Antibody Fv mutants against a Sorangium Nif11 domain-containing protein

Target sequence: MTSKKSEAELIGRAVVDSSFRQQLLADPERTIEAEGYDVGAETLQRIRDAATSTPEAVDAAISAAAREGGVGM

Starting Fv, numbered sequentially along each chain: VH: EVTLKESGPALVKPTQTLTLTCTFSGFSSSTSFIGVGWIRQPPGKALEWLANIWWNDGKHYNPSLKNRLTISKDTSKNQVVLTMTNMDPVDTATYYCARLTYMTLGVWGQGTMVTVSS VL: DIQMTQSPSSLSASVGDRVTITCLASEDINNNLAWYQQKPGKAPKLLIYAASYLQSGVPSRFSGSGSGTDYTLTISSLQPEDFATYYCQQPYKTPLTFGGGTKVEIK

Predicted structure:
Amino acid sequence: MTSKKSEAELIGRAVVDSSFRQQLLADPERTIEAEGYDVGAETLQRIRDAATSTPEAVDAAISAAAREGGVGM
Amino acid sequence: EVTLKESGPALVKPTQTLTLTCTFSGFSSSTSFIGVGWIRQPPGKALEWLANIWWNDGKHYNPSLKNRLTISKDTSKNQVVLTMTNMDPVDTATYYCARLTYMTLGVWGQGTMVTVSS
Amino acid sequence: DIQMTQSPSSLSASVGDRVTITCLASEDINNNLAWYQQKPGKAPKLLIYAASYLQSGVPSRFSGSGSGTDYTLTISSLQPEDFATYYCQQPYKTPLTFGGGTKVEIK
Repeated sequence: MTSKKSEAELIGRAVVDSSFRQQLLADPERTIEAEGYDVGAETLQRIRDAATSTPEAVDAAISAAAREGGVGM
Repeated sequence: EVTLKESGPALVKPTQTLTLTCTFSGFSSSTSFIGVGWIRQPPGKALEWLANIWWNDGKHYNPSLKNRLTISKDTSKNQVVLTMTNMDPVDTATYYCARLTYMTLGVWGQGTMVTVSS
Repeated sequence: DIQMTQSPSSLSASVGDRVTITCLASEDINNNLAWYQQKPGKAPKLLIYAASYLQSGVPSRFSGSGSGTDYTLTISSLQPEDFATYYCQQPYKTPLTFGGGTKVEIK
């Protein structure tokens, strides 16, 4: 019996772990399933929207959000 | 199964406009976050990225091809269209379309050879 | 633009050999690197994304490593079907750029 990890855990990991963020954005559904996350539709859509950007742009957005008090993906 | 297939003319004369269509299948609209990219490969040479378009209609173009490229999509037909103006013999290549996720080209079409010659 | 330099441009190897191909980016790409395999007359096939993550259906003898500007594709025990040309590619920023390729030939 295994409970799934929360979407808050997913977002937190994606913000701080560049390698995991790249894995997630390159293949969101496979990564979420393989890593065992429970993700709501709104969060999945945010991940998909971020995946339509360059990794350079995503890195810049995360850095900017950290300076202004943090915003998830 | 996700598939992509390129279609267009095999032969184009210099100065003409090339129009290529990428038809894709195996996507569910409920699960698709997709981009489609175009890449070319001259015979015996390396790959060169041309352009891509996202499901939200966002676009990127290779600046080395200046204003020669236009990319568009028709989601009702599962098609992406690339237009390249003022073709020249140096543009002779195999042209591929590919499914793009986070700028990674995960699934490729078989390619279509385009020869630019008089 | 980010230039990708592959080495070697070609190599000869025998079945069972360990093969290593390197890729250097002209600037830090923060693990944003993909490896592709291409056989003659065929489209490229994605092997590895994000420097080290294996694409679904790719044999485990393929692995990727590296960080910053220096990246490596390794084939731990070369098989007959692995004779092909390999390309690295950075998806970090536009224009997306590819390495010049490494042709792996039978010895």

All structures and outcomes here were computed predictions, not laboratory measurements.

1. Heavy-chain N to L at position 56 and Y to V at 102 accompanied light-chain A to N at 50. On the target, the asparagine had hydrogen-bonded to T52, the alanine had touched Q22, and the CDR-H3 tyrosine had nestled among Q22, L25, A26, A51, P55 and V58. The mutant was predicted to fall far below the parent sequence, which stayed in place. No reliable complex emerged; valine may have been too small, though no mutation was isolated.

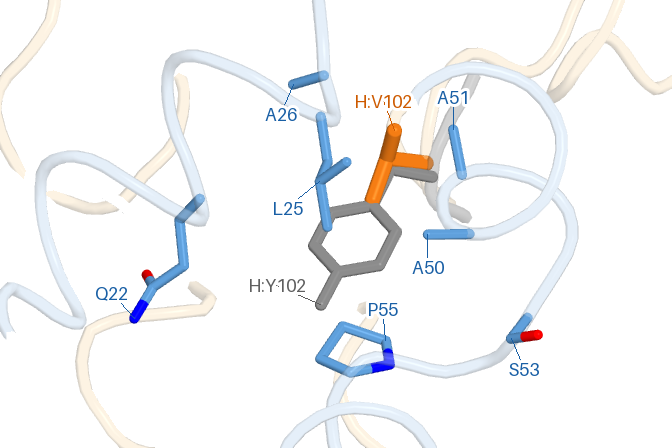
Heavy-chain Y (gray) to V (orange) at position 102, overlaid on the parent pose near target Q22, L25, A51 and P55 (blue). Each close-up shows one of several predicted models, with close polar atoms joined by dashes; some don't hold up in repeat predictions, and the text doesn't count them.

2. Light-chain K to L at position 93 replaced a CDR-L3 lysine lying against target E56. The mutant was predicted to lose affinity and was dropped. Its placement was uncertain, but that acidic neighbor probably favored a positive charge.

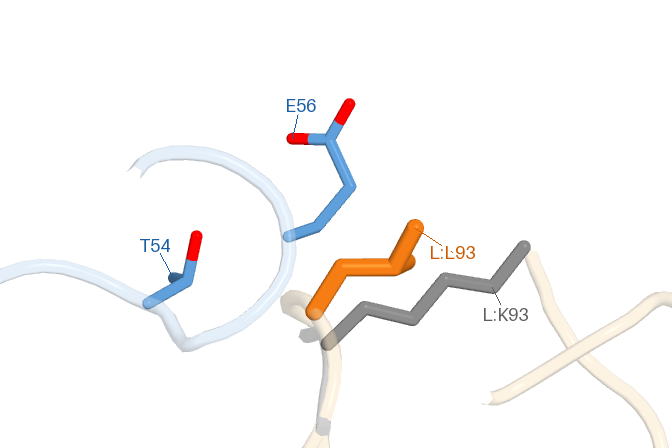
Light-chain K to L at position 93, near target T54 and E56.

3. Heavy-chain T to Q at position 101 and Y to L at 102 changed a threonine hydrogen-bonded to the target's A26 backbone and the extensively packed tyrosine. The pair seemed to hurt predicted binding badly and was discarded. No clear pose formed, perhaps because leucine could not replace a broad ring.

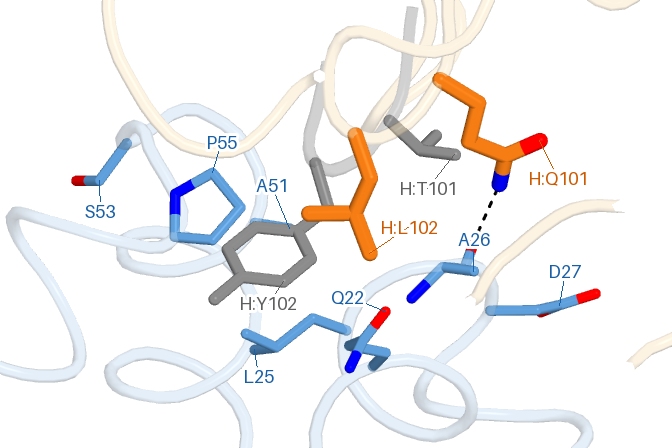
Heavy-chain T to Q at position 101 and Y to L at 102, near target L25, A26 and A51.

4. Heavy-chain S to D at position 32 altered a CDR-H1 serine that grazed target R48. The modelled grip tightened, and this became the parent sequence. Aspartate packed against R48 and formed a salt bridge, the likely source of the gain. Light-chain N31 gained a backbone hydrogen bond to target Q22, while light-chain N30 lost a bond to target S18.

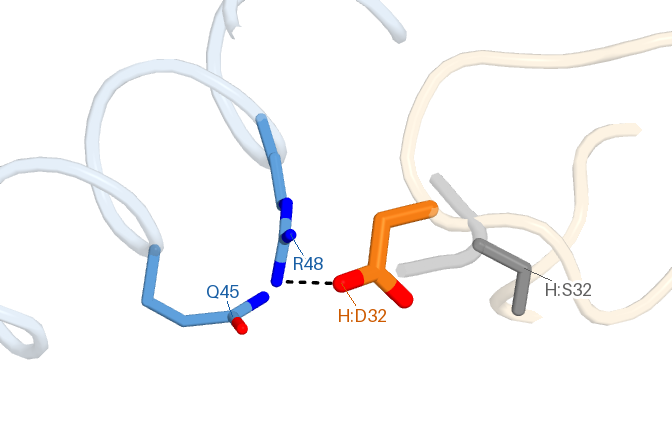
Heavy-chain S to D at position 32, near target Q45 and R48.

5. Heavy-chain W to F at position 54 and H to Y at 60, in CDR-H2, joined light-chain P to A at 91. Tryptophan had touched target T52 and hydrogen-bonded to its backbone; histidine had skimmed target T52 and T54, and proline target P55. The computed call on binding was favorable, and all three were kept. Phenylalanine still covered T52, tyrosine rested on T54, and alanine remained marginal. Light-chain Y53 and heavy-chain Y102 gained hydrogen bonds to target S19 and A51, respectively. Fuller packing at T54 plausibly helped, but credit could not be divided.

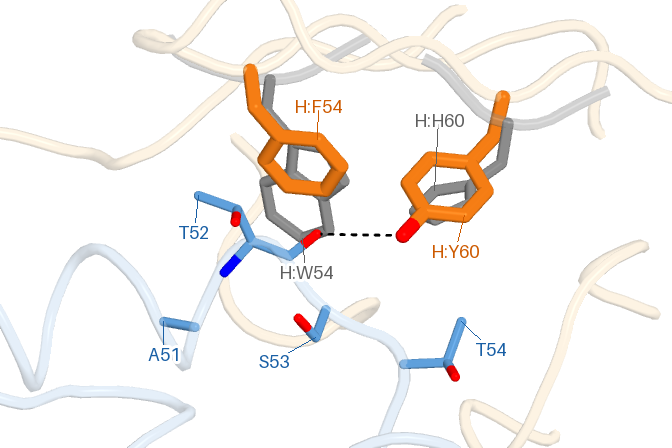
Heavy-chain W to F at position 54 and H to Y at 60, near target T52 and T54.

6. Heavy-chain S to H at position 30 and W to N at 55 accompanied light-chain framework Y to E at 49. On the target, serine had brushed E29, tryptophan had covered Q45 and D49, and tyrosine Q23 and A26. The mutant underperformed the parent sequence in prediction and was dropped. Histidine stayed marginal, asparagine found no steady partner, and glutamate scarcely reached A26. Losing two aromatic surfaces probably hurt.

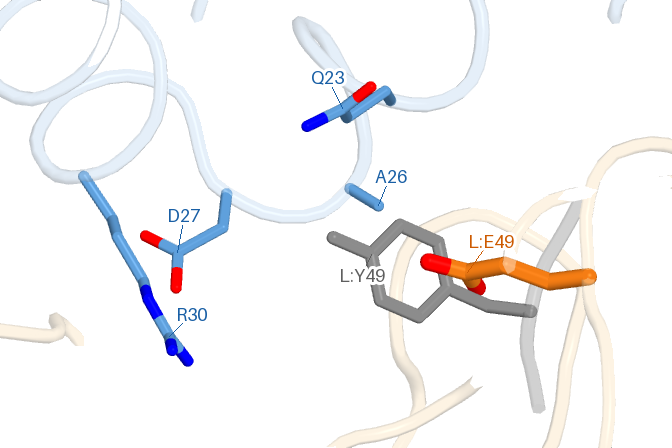
Light-chain Y to E at position 49, near target Q23, A26 and D27.

7. Heavy-chain S to N at position 30, just touching target E29, came with light-chain Y to W at 49, against target Q23 and A26. A large affinity loss was predicted, and neither was kept. The complex was unresolved; tryptophan may have been too bulky.

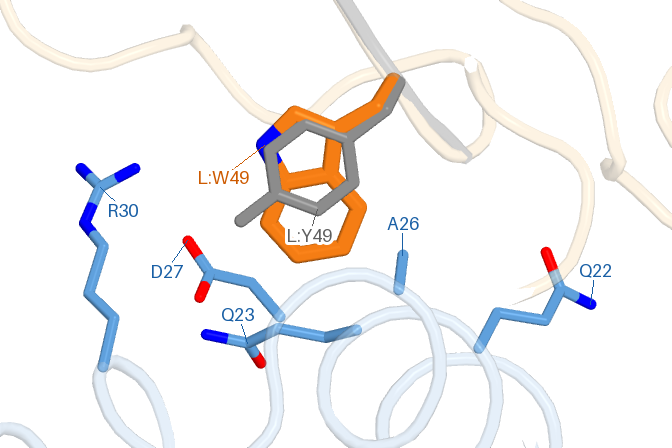
Light-chain Y to W at position 49, overlaid on the parent pose near target Q23 and A26.

8. Light-chain Y to K at position 92 changed a CDR-L3 residue that lay across target P55 and E56, bonding backbone to backbone with the latter. It seemed to hurt predicted binding severely and was rejected. No dependable pose remained, suggesting that a ring against proline mattered more than a positive charge near glutamate.

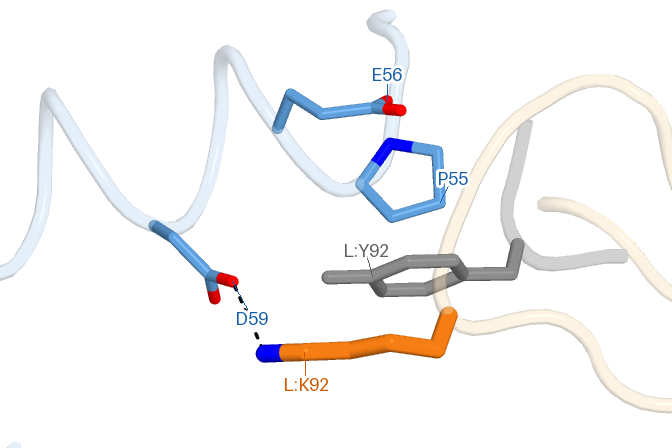
Light-chain Y to K at position 92, near target P55, E56 and D59.

9. Heavy-chain T to V at position 101, against target A26, joined light-chain Y to K at 92, against target P55 and E56. The modelled grip loosened greatly, and the parent sequence stood. Placement was unreliable, and the lysine alone could explain the loss.

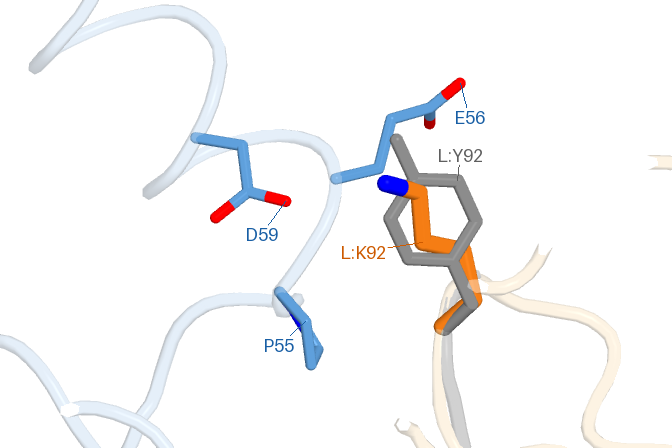
Light-chain Y to K at position 92, overlaid on the parent pose near target P55 and E56.

10. Heavy-chain S to Y at position 29 accompanied light-chain T to E at 94. Serine had lacked a steady contact, and threonine had only grazed target T54. The computed call was strongly unfavorable, and both were dropped. No convincing complex formed, which those sparse contacts did not explain.

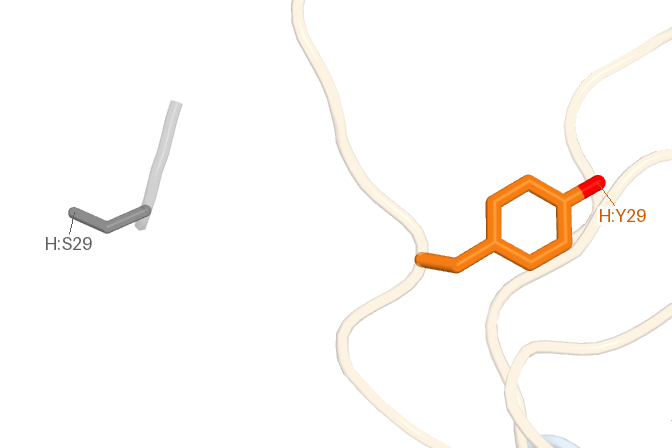
Heavy-chain S to Y at position 29, overlaid on the parent pose with no target residue close enough to draw.

11. Heavy-chain Y to I at position 102 joined light-chain L to W at 54. Tyrosine had contacted target L25, A51, P55 and V58, while leucine had brushed target R30. Predicted to underperform the parent sequence by far, the mutant was discarded. Its pose was uncertain, with the missing tyrosine ring the likelier cause.

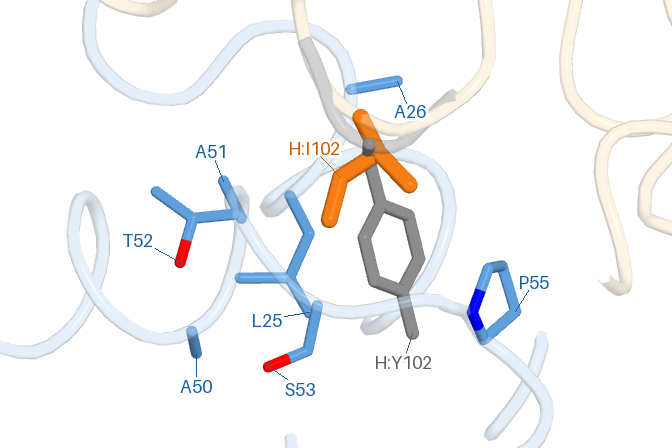
Heavy-chain Y to I at position 102, overlaid on the parent pose near target L25, A51 and P55.

12. Heavy-chain F to D at position 54 and Y to I at 102 removed rings from target T52 and the patch around target L25. Light-chain Y to N at 53 replaced a partner of target S19 and Q23. The mutant was expected to lose much affinity and was dropped. No settled pose emerged, plausibly because three packing surfaces shrank together.

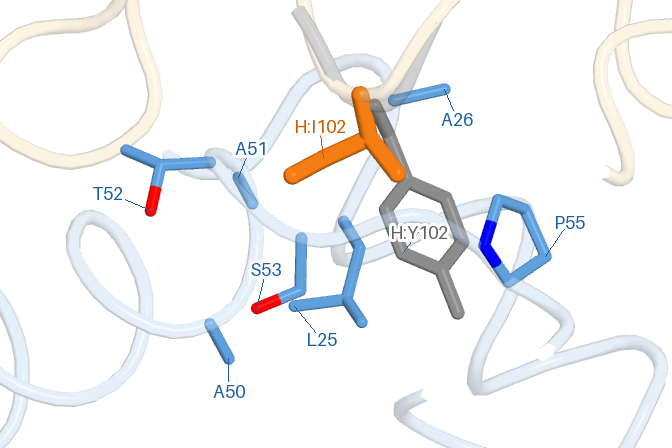
Heavy-chain Y to I at position 102, overlaid on the parent pose near target L25, A26 and T52.

13. Heavy-chain I to M at position 34 accompanied light-chain N to T at 30 and A to Y at 91. On the target, isoleucine had touched R48, asparagine had hydrogen-bonded to S18, Q22 and D59, and alanine had skimmed P55. The set seemed to hurt predicted binding and was rejected. Methionine retained R48 and tyrosine pressed against P55, but threonine kept only the backbone bond to Q22. Heavy-chain Y102 lost its bond to target A51 and contact with target V58, possibly through crowding by the new ring.

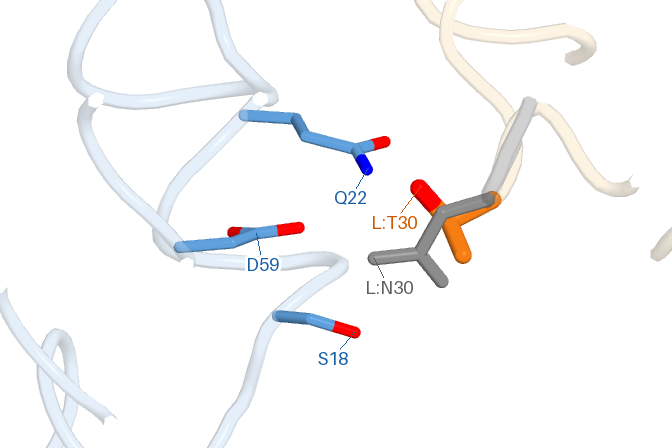
Light-chain N to T at position 30, near target S18, Q22 and D59.

14. Heavy-chain W to L at position 55, against target Q45 and D49, joined light-chain L to W at 54, grazing target R30, and Y to L at 92, over target P55 and E56. The modelled grip loosened sharply, and none was kept. The pose was unclear; leucines may have replaced the flat rings poorly.

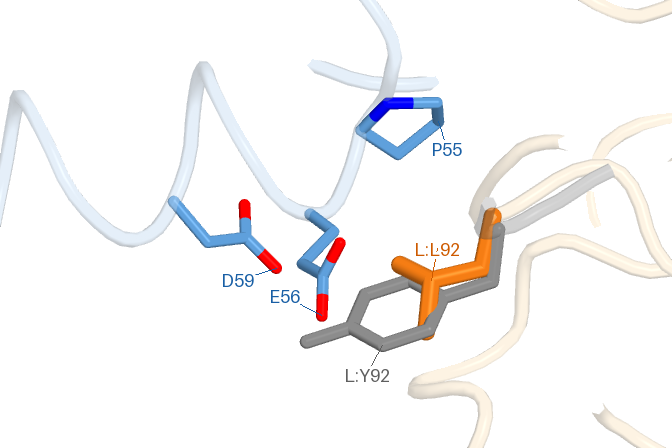
Light-chain Y to L at position 92, overlaid on the parent pose near target P55 and E56.

15. Heavy-chain Y to F at position 102 removed only the hydroxyl from the ring among target L25, A51, P55 and V58. The computed call was strongly unfavorable, so tyrosine stayed. No trustworthy pose remained. The hydroxyl apparently mattered, though the contacts did not show why, since the hydrogen bond to A51 used only backbone atoms.

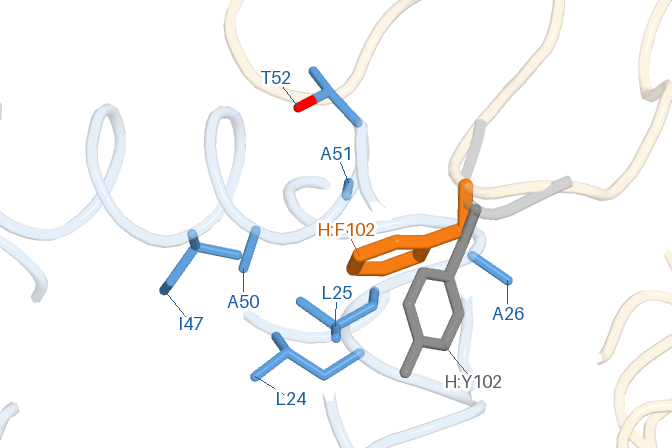
Heavy-chain Y to F at position 102, overlaid on the parent pose near target L25, I47 and A51.

16. Heavy-chain D to P at position 32, by then only brushing target R48, accompanied light-chain Y to W at 49, against target Q23 and A26. The mutant's predicted standing was far below the parent sequence, and it was dropped. Placement was uncertain; proline may have distorted CDR-H1, or tryptophan may have crowded the target.

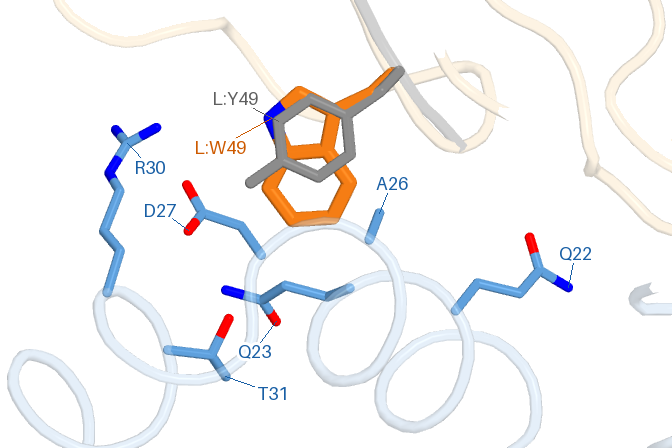
Light-chain Y to W at position 49, overlaid on the parent pose near target Q23, A26 and R30.

17. Heavy-chain T to V at position 101 and Y to I at 102 altered packing around target A26 and L25. Light-chain N to D at 30 changed a hydrogen-bond partner of target S18, Q22 and D59. Predicted affinity fell steeply, and the parent sequence remained. No reliable complex formed; losing tyrosine probably sufficed, though aspartate might also have repelled D59.

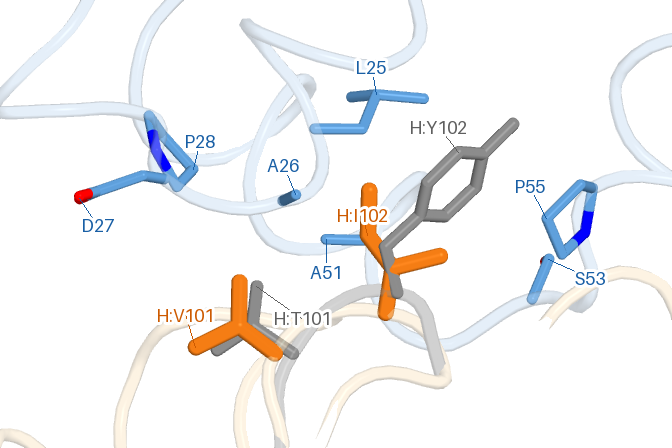
Heavy-chain T to V at position 101 and Y to I at 102, overlaid on the parent pose near target L25 and A26.

18. Heavy-chain S to K at position 30 and W to Y at 55 replaced a serine grazing target E29 and a tryptophan covering target Q45 and D49. The pair seemed to help predicted binding and was kept. On the target, lysine made a backbone hydrogen bond to R48, while tyrosine hydrogen-bonded to Q45 and D49 and leaned on R48 and T52. These gains probably outweighed heavy-chain D32 approaching the like-charged target E29.

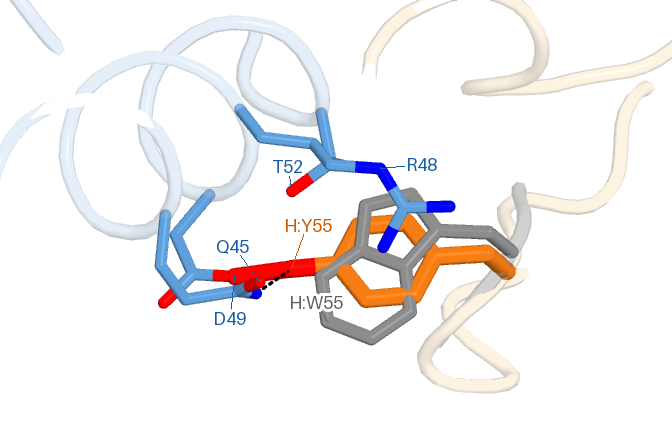
Heavy-chain W to Y at position 55, near target Q45, R48, D49 and T52.

Mutant 18 was the best overall, predicted to be far better than the start: VH: EVTLKESGPALVKPTQTLTLTCTFSGFSSKTDFIGVGWIRQPPGKALEWLANIFYNDGKYYNPSLKNRLTISKDTSKNQVVLTMTNMDPVDTATYYCARLTYMTLGVWGQGTMVTVSS VL: DIQMTQSPSSLSASVGDRVTITCLASEDINNNLAWYQQKPGKAPKLLIYAASYLQSGVPSRFSGSGSGTDYTLTISSLQPEDFATYYCQQAYKTPLTFGGGTKVEIK

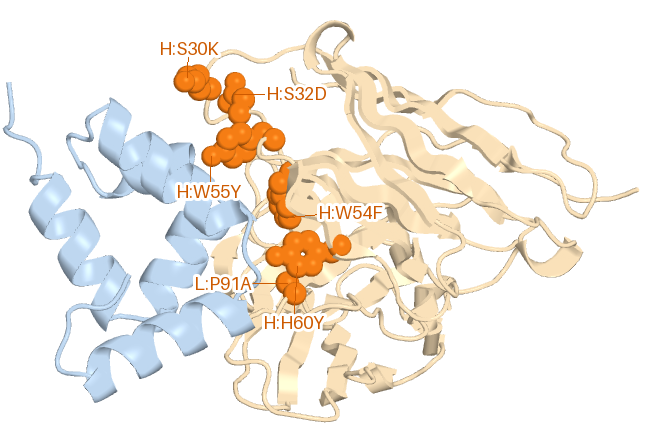
The final complex, with the target pale blue, the binder pale orange and side chains changed from the start as orange spheres.

The predictions favored an interface built on two tyrosines: heavy-chain Y102 in the nonpolar patch of target L25, A26, A51, P55 and V58, and light-chain Y92 across target P55 and E56. They also preferred positive light-chain K93 beside target E56. Evidence from combined mutations supported light-chain Y49 against target A26, hydrogen bonding by light-chain N30 near target D59, and heavy-chain rings F54, Y55 and Y60 along target Q45 to T54. Heavy-chain D32 helped when introduced, although its salt bridge did not persist.

The changes to avoid, by these predictions, were replacing heavy-chain Y102, even with phenylalanine, taking the ring from light-chain Y92, and exchanging light-chain K93 for leucine. Tryptophan at light-chain 49 or 54 appeared only in much poorer mutants, but was never tested alone.